Tuning a minibinder against a bacterial 4VR domain

The target, a bacterial 4-vinyl reductase (4VR) domain-containing protein: MAQFQAYSQQVMVNGQTVLSVINGMGAFKETAGKILQRHGLPTPQPTAWYPQQAWLNAFREIAETIGARTLTQIGASIPRSAKFPPGINNVEKALESIDVAYHLNHRGGEIGHYSFVKSGPTQAAMTCRNPYPCEFDRGLIEAVANQFKCAGSVVRVQHDSTKPCRAKQGDSCTYVISW

The starting minibinder: QRRRAEDLSEDEEDEEFAAIIEEFRLMAQQLGFTPEEYERFMRAARRFLRRMRERRRRRRRRRRRRR

The binder lays two helices across a target surface running from the Pro85 loop, along the helix carrying Glu96, Val100, His103 and Leu104, to Arg107 and nearby Trp49. Residues numbered above 67 belong to the target, as does Trp49. All structures and effects here are computed, and none has been confirmed by experiment. Each step mutates the baseline, the best design up to that point.

Q: What does Phe33Tyr + Phe41Met + Met52Gln do?

A: It is predicted to weaken binding sharply, leaving no reliable pose. Phe33, in the loop between the binder's helices, rested against the target's Trp49, Leu104 and Arg107. In the second helix, Phe41 covered Val100, His103 and Leu104, while Met52 touched Glu92 and Glu96. Added polarity or a lost ring could disturb this packing, but the mutations cannot be judged separately.

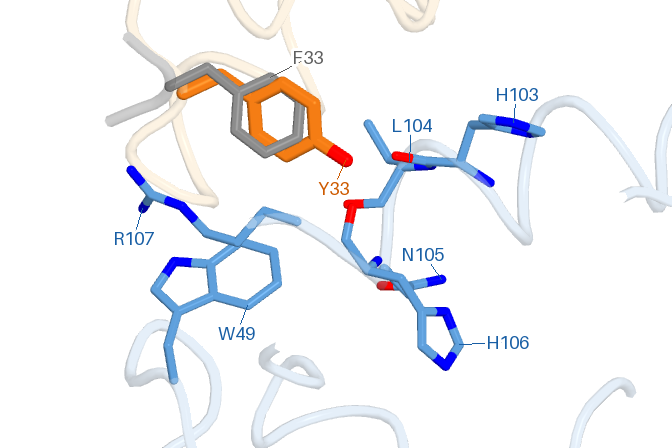
Phe33Tyr, overlaid on the earlier pose near Trp49, Leu104 and Arg107, with the old side chain gray, the new one orange and target residues blue. Here and below, any dashes link polar atoms that lie close in one sampled model; only those that persist from model to model count as bonds in the text.

Q: How does Leu31Asn + Arg46Asp fare?

A: The pair is predicted to strengthen binding and becomes the baseline. Leu31, ending the binder's first helix, lay against the target's Trp49 and Leu104. Asn31 still touches Trp49 and keeps the backbone hydrogen bond to Arg107, while trading the one to Trp49 for a bond to Leu104's backbone. An amide plausibly suits this spot. Position 46 makes no lasting contact either way, though its charge reversal may contribute.

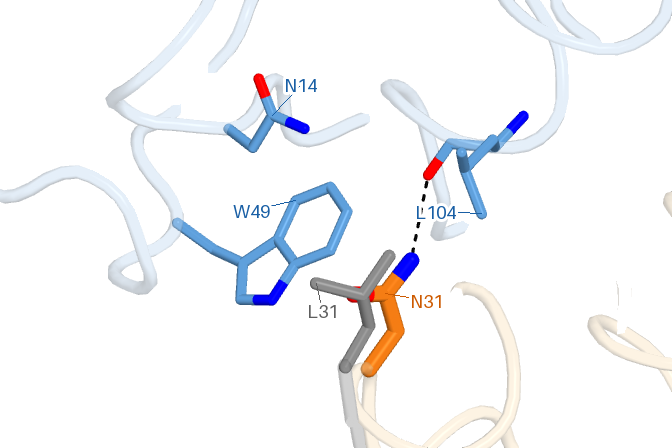
Leu31Asn beside the target's Asn14, Trp49 and Leu104.

Q: What about Glu23Asp + Phe24Leu + Glu37Ala?

A: Predicted binding weakens greatly, and no dependable pose emerges. In the first helix, Glu23 touched the target's Pro85, and Phe24 spanned Pro85, Ser97 and Val100. Glu37, in the second, formed a salt bridge with Arg107 and a hydrogen bond to Gly108's backbone. Alanine can make neither, and the other two replacements have less reach.

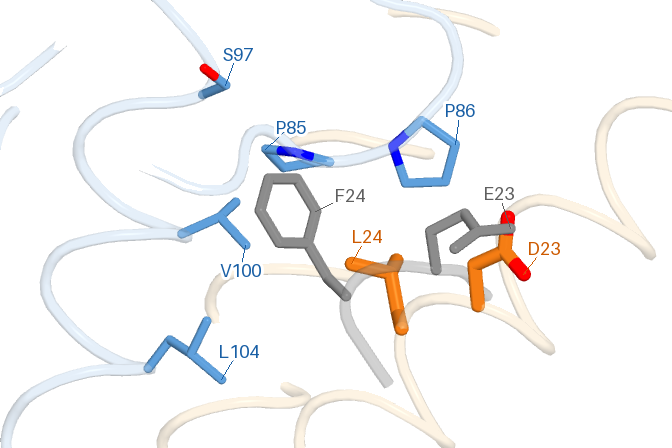
Phe24Leu + Glu23Asp near the target's Pro85, Ser97 and Val100.

Q: And Glu23Lys + Phe24Asn + Arg51Gln?

A: This too is predicted to weaken binding severely, with the pose unresolved. Asparagine is a small, polar substitute for a ring lying on the target's Pro85 and Val100, and glutamine lacks the charge that paired Arg51 with Glu96. Both steps remove Phe24, which suggests, without proving, that its ring matters.

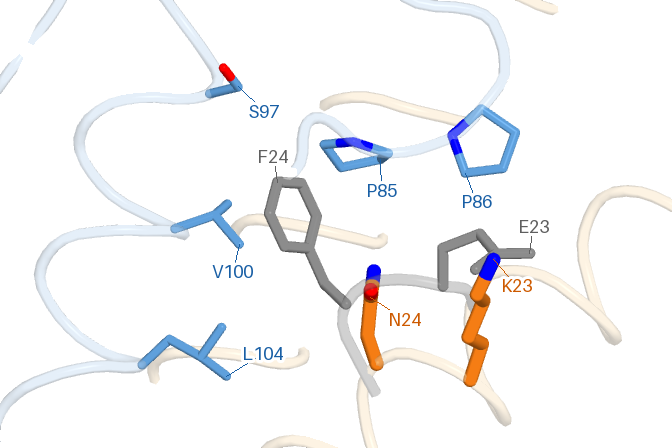
Phe24Asn + Glu23Lys near the target's Pro85, Ser97 and Val100.

Q: What happens with Ala44Leu + Met52Asn?

A: The model predicts much weaker binding. In the second helix, Leu44 adds the target's Val100 to alanine's contact with His103, but nearby Arg40 loses its hold on Gly109. Asn52 only grazes Lys93 and Glu96, where methionine lay against both and Glu92. Crowding at one position and lost reach at the other may both count.

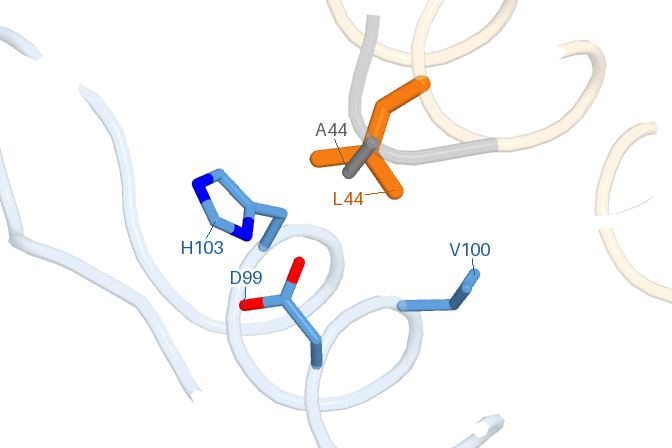
Ala44Leu beside the target's Asp99, Val100 and His103.

Q: Where does Glu23Leu + Arg47Lys + Phe48Ile lead?

A: To a large predicted weakening of binding. Leu23 keeps the contact with the target's Pro85, but Lys47 does not reproduce arginine's salt bridge with Asp99. Ile48 touches Ile88 and gives up Val100, which the ring had covered. The binder's Glu16 also loses its salt bridge with Lys93. Preserving charge or hydrophobicity need not preserve a contact.

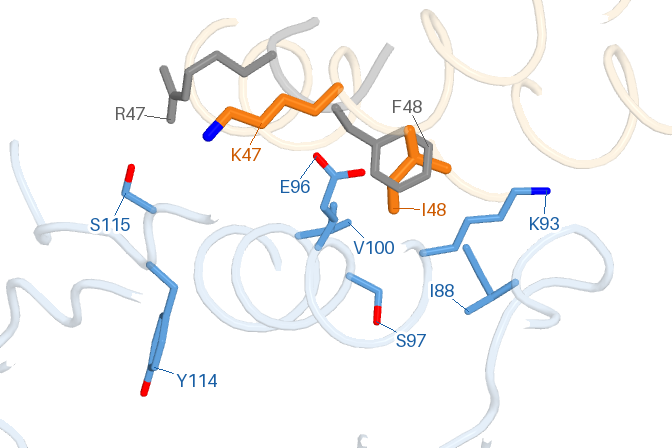
Phe48Ile + Arg47Lys among the target's Ile88, Glu96, Ser97 and Val100.

Q: What comes of Met27Phe + Phe41Tyr?

A: Binding is predicted to weaken drastically, and the binder cannot be placed with confidence. Flexible Met27, in the first helix, touched the target's Lys83 and Leu104. A rigid ring there, plus a new hydroxyl near Val100, His103 and Leu104, might be hard to fit together.

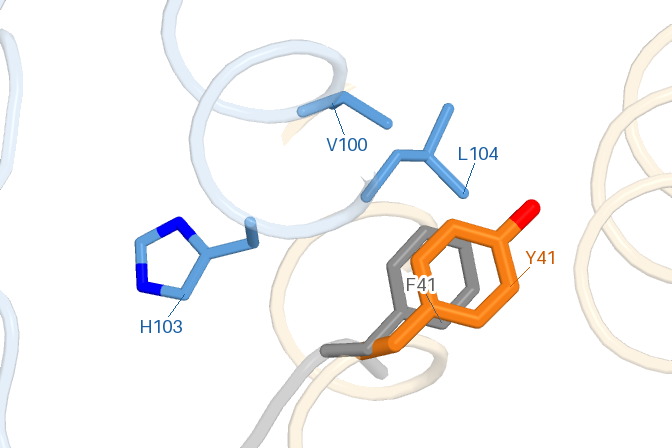
Phe41Tyr near the target's Val100, His103 and Leu104.

Q: How about Phe33Ile + Ala45Glu?

A: The prediction is far weaker binding, without a trustworthy pose. Isoleucine removes the flat ring that met the target's Trp49, Leu104 and Arg107. Ala45 only brushed Val100, so glutamate may put a charge beside a nonpolar patch. Either could be responsible.

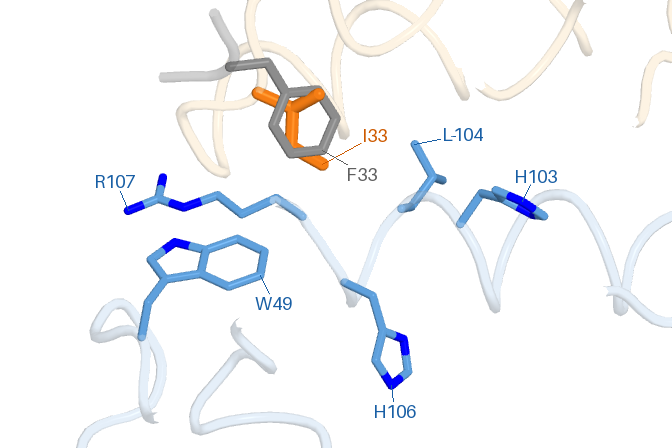
Phe33Ile near the target's Trp49, Leu104 and Arg107.

Q: What is the effect of Ile20Tyr + Phe48Ile?

A: These mutations are predicted to weaken binding substantially. Tyr20, in the first helix, keeps the target's Pro85 and Ile88 but loses Gly87. Ile48 retains Val100 this time and loses Ser97, and the Glu16 salt bridge goes again. Isoleucine seems unable to span what Phe48 did, though it is never tested alone.

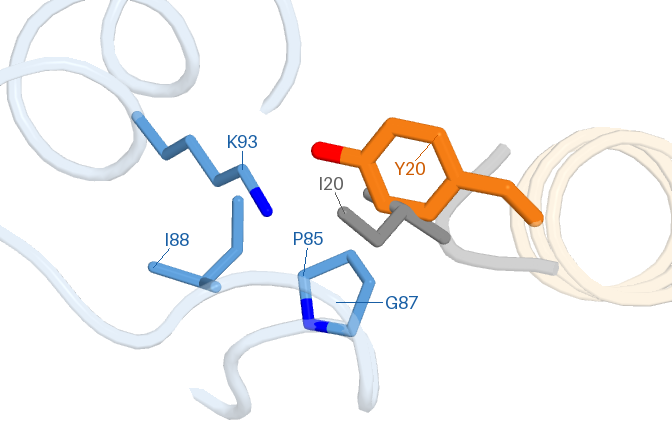
Ile20Tyr beside the target's Pro85, Gly87 and Ile88.

Q: What does Glu16Arg + Arg55Tyr change?

A: Predicted binding is about the same, so the baseline stays. Arg16 gives up glutamate's salt bridge with the target's Lys93. Tyr55, late in the second helix, still lies against Glu92, Phe116 and Lys118, replacing salt bridges to Glu92 and Glu96 with hydrogen bonds to Glu96 and Phe116's backbone. These charge pairs may be dispensable, or gains and losses may cancel.

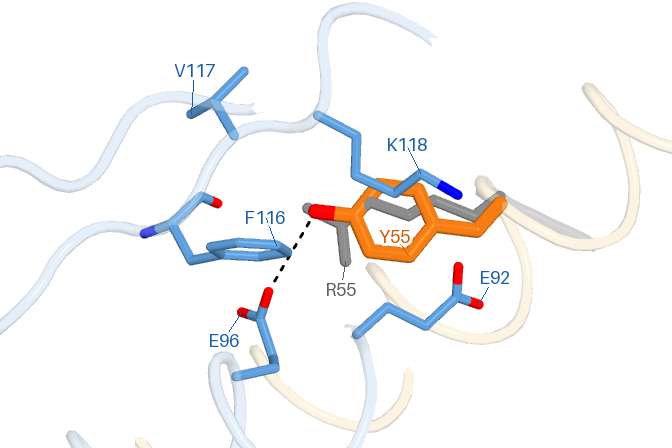
Arg55Tyr among the target's Glu92, Glu96, Phe116 and Lys118.

Q: How does Ile20Leu + Asn31Asp turn out?

A: It is predicted to weaken binding heavily, and no pose is convincing. Leucine changes the branching of a side chain that met the target's Pro85, Gly87 and Ile88. Aspartate lacks asparagine's hydrogen bond donor, so it probably cannot make the same bond to Leu104's backbone.

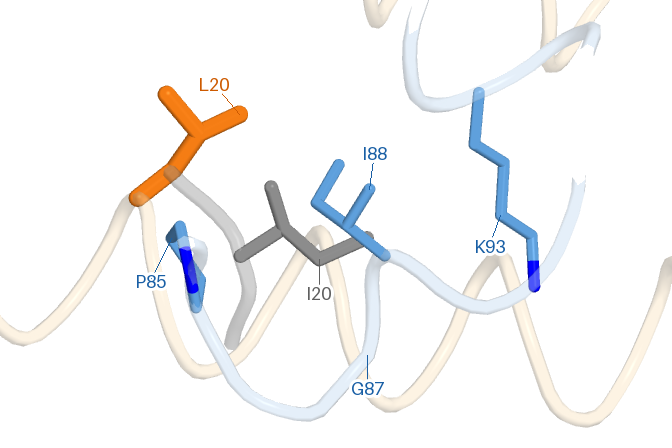
Ile20Leu, overlaid on the earlier pose near the target's Pro85, Gly87 and Ile88.

Q: What about Ala5Asp + Glu16Met + Glu23Trp?

A: The trio is predicted to strengthen binding and is carried forward as the baseline. Where Glu23 touched only the target's Pro85, Trp23 spreads over Lys83, Phe84, Pro85, Pro86 and Leu104, a largely nonpolar surface that should suit a broad ring. Met16 trades the Lys93 salt bridge for contact with Gly87. Asp5, previously an uninvolved alanine in the N-terminal tail, takes over Lys93 and hydrogen bonds to Asn89, which Arg2 and Arg3 now also reach. Ile20 shifts to Pro86. The credit belongs to the set.

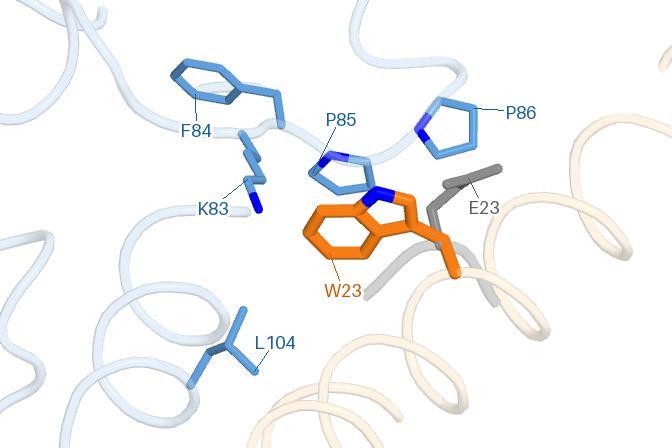
Glu23Trp against the target's Lys83, Phe84, Pro85, Pro86 and Leu104.

Q: What follows from Met27Gly + Phe33Leu + Ala44Val?

A: Binding is expected to weaken a great deal. Gly27 hardly reaches the target's Leu104, and Leu33 keeps Trp49 while losing Leu104 and Arg107. Val44 adds Val100, but Arg40 leaves His103, and the hydrogen bonds from Asn31 to Arg107 and Glu37 to Gly108 disappear. Thinner packing around Leu104 is a likely contributor.

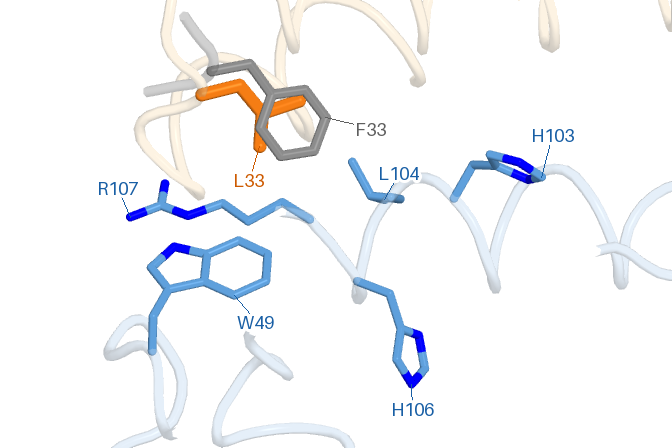
Phe33Leu near the target's Trp49, Leu104 and Arg107.

Q: And Met27Phe + Arg40Ser + Phe41Asn?

A: This is predicted to weaken binding, though less than the previous step. Phe27 touches the target's Leu104 and Asn105, so a ring can fit here. Ser40 loses all of arginine's contacts, including the Glu110 salt bridge. Asn41 leaves Val100 and Leu104 but hydrogen bonds to the backbone of His103 and His106, perhaps offsetting some of the loss.

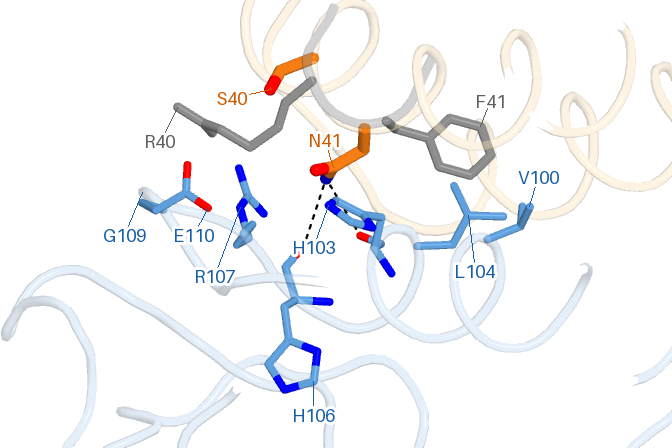
Phe41Asn + Arg40Ser near the target's Val100, His103, His106 and Glu110.

Q: What does Arg2Lys + Glu37Leu bring?

A: A steep predicted weakening of binding, and a different pose. Arg2 had rested on the target's Asn89 and Phe148, and Glu37 held Arg107 and Gly108. Neither replacement keeps a stable contact. These residues sit at opposite ends of the interface, so both may help position the binder.

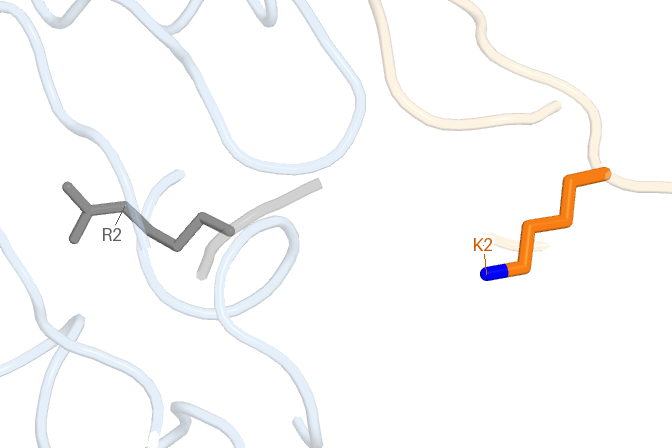
Arg2Lys, with the old binder overlaid on the new pose and no target residue close enough to draw.

Q: How does Arg2Leu + Asp5Tyr + Gly32Trp fare?

A: It is predicted to weaken binding severely, with no settled pose. Tyrosine cannot replace Asp5's salt bridge with the target's Lys93, and leucine lacks Arg2's reach. Gly32, whose backbone bonds to Arg107, sits in a turn that may need glycine's flexibility.

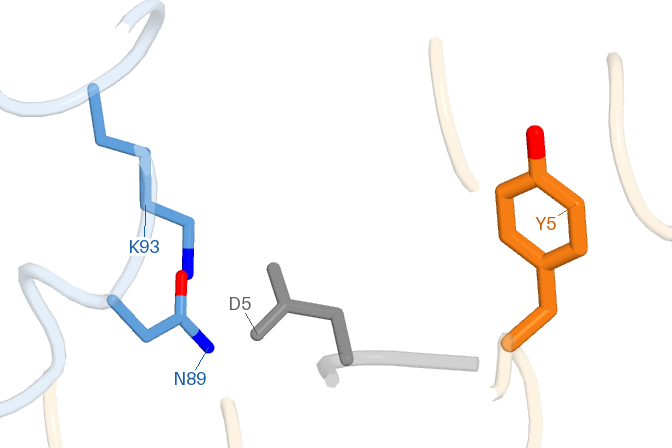
Asp5Tyr, overlaid on the earlier pose near the target's Asn89 and Lys93.

Q: What happens with Ala44Leu + Arg67Gln?

A: Predicted binding weakens. Position 67, the binder's C-terminus, has no lasting contact before or after, which points toward Leu44. It again gains the target's Val100, while Arg40 loses His103 and its bond to Gly109, and Glu37 loses its bond to Gly108. Every larger residue tried at 44 costs Arg40 contacts, suggesting that bulk nudges the helix away.

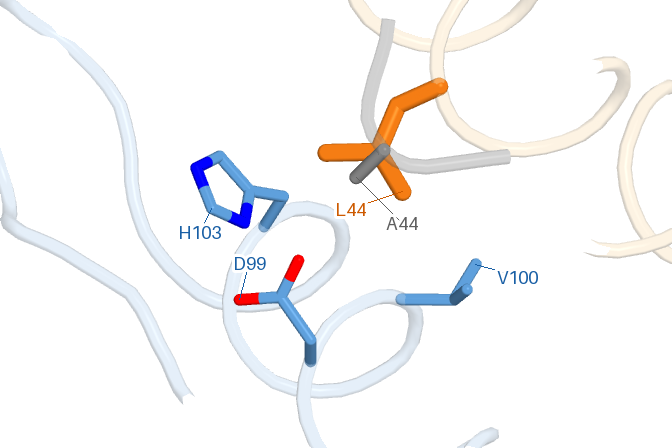
Ala44Leu beside the target's Asp99, Val100 and His103.

Q: What is the result of Ile20Phe + Met27Tyr + Ala28Leu?

A: The set is predicted to weaken binding greatly and yields no reliable pose. Ile20 touched the target's Pro86, Met27 lay on Leu104, and Ala28 just brushed Leu104. Enlarging all three may overfill this face of the first helix.

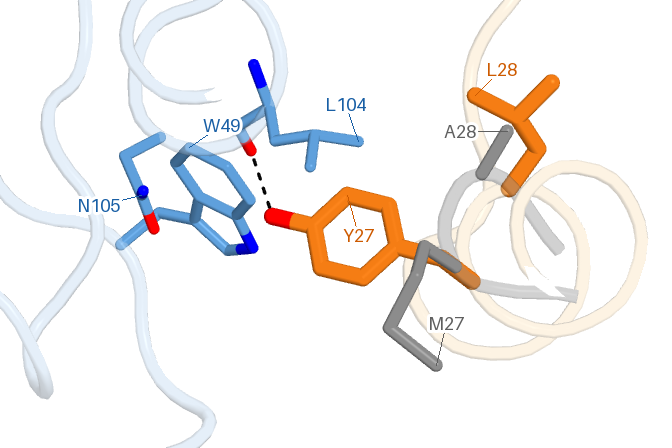
Met27Tyr + Ala28Leu near the target's Trp49, Leu104 and Asn105.

The best design overall carries Ala5Asp + Glu16Met + Glu23Trp + Leu31Asn + Arg46Asp. It is predicted to bind more strongly than the starting design, with a confidently modelled interface.

Its sequence: QRRRDEDLSEDEEDEMFAAIIEWFRLMAQQNGFTPEEYERFMRAADRFLRRMRERRRRRRRRRRRRR

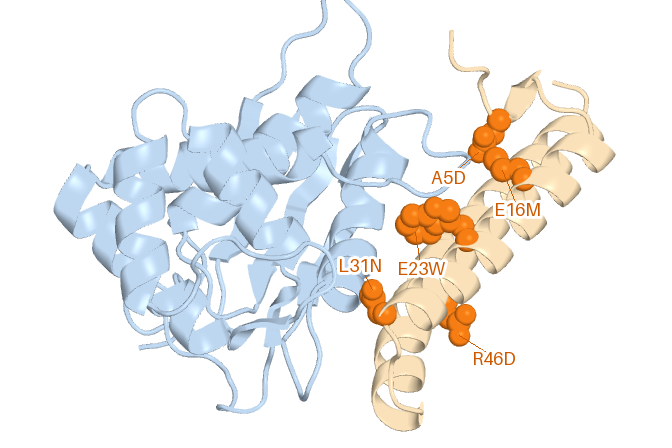
The final complex, with the target pale blue, the binder pale orange and side chains that differ from the start as orange spheres.

So what does this target want? The predictions favor broad nonpolar cover, with binder phenylalanines at 24, 33, 41 and 48 over the target's Pro85, Val100, Leu104 and Trp49, methionine at 27, and tryptophan at 23 on the Lys83 to Pro86 loop. Around that core, they favor an amide at 31 for Leu104's backbone, glycine at 32, and complementary charges: Asp5 with Lys93, Glu37 with Arg107, Arg40 with Glu110, Arg47 with Asp99 and an arginine near Glu96. Positions 16 and 55 appear more forgiving.

They disfavor replacing the phenylalanines, enlarging Ala44, putting an acid at 31, or stripping the contacts of Glu37 and the N-terminal tail. Because these mutations came in groups, each preference remains an inference.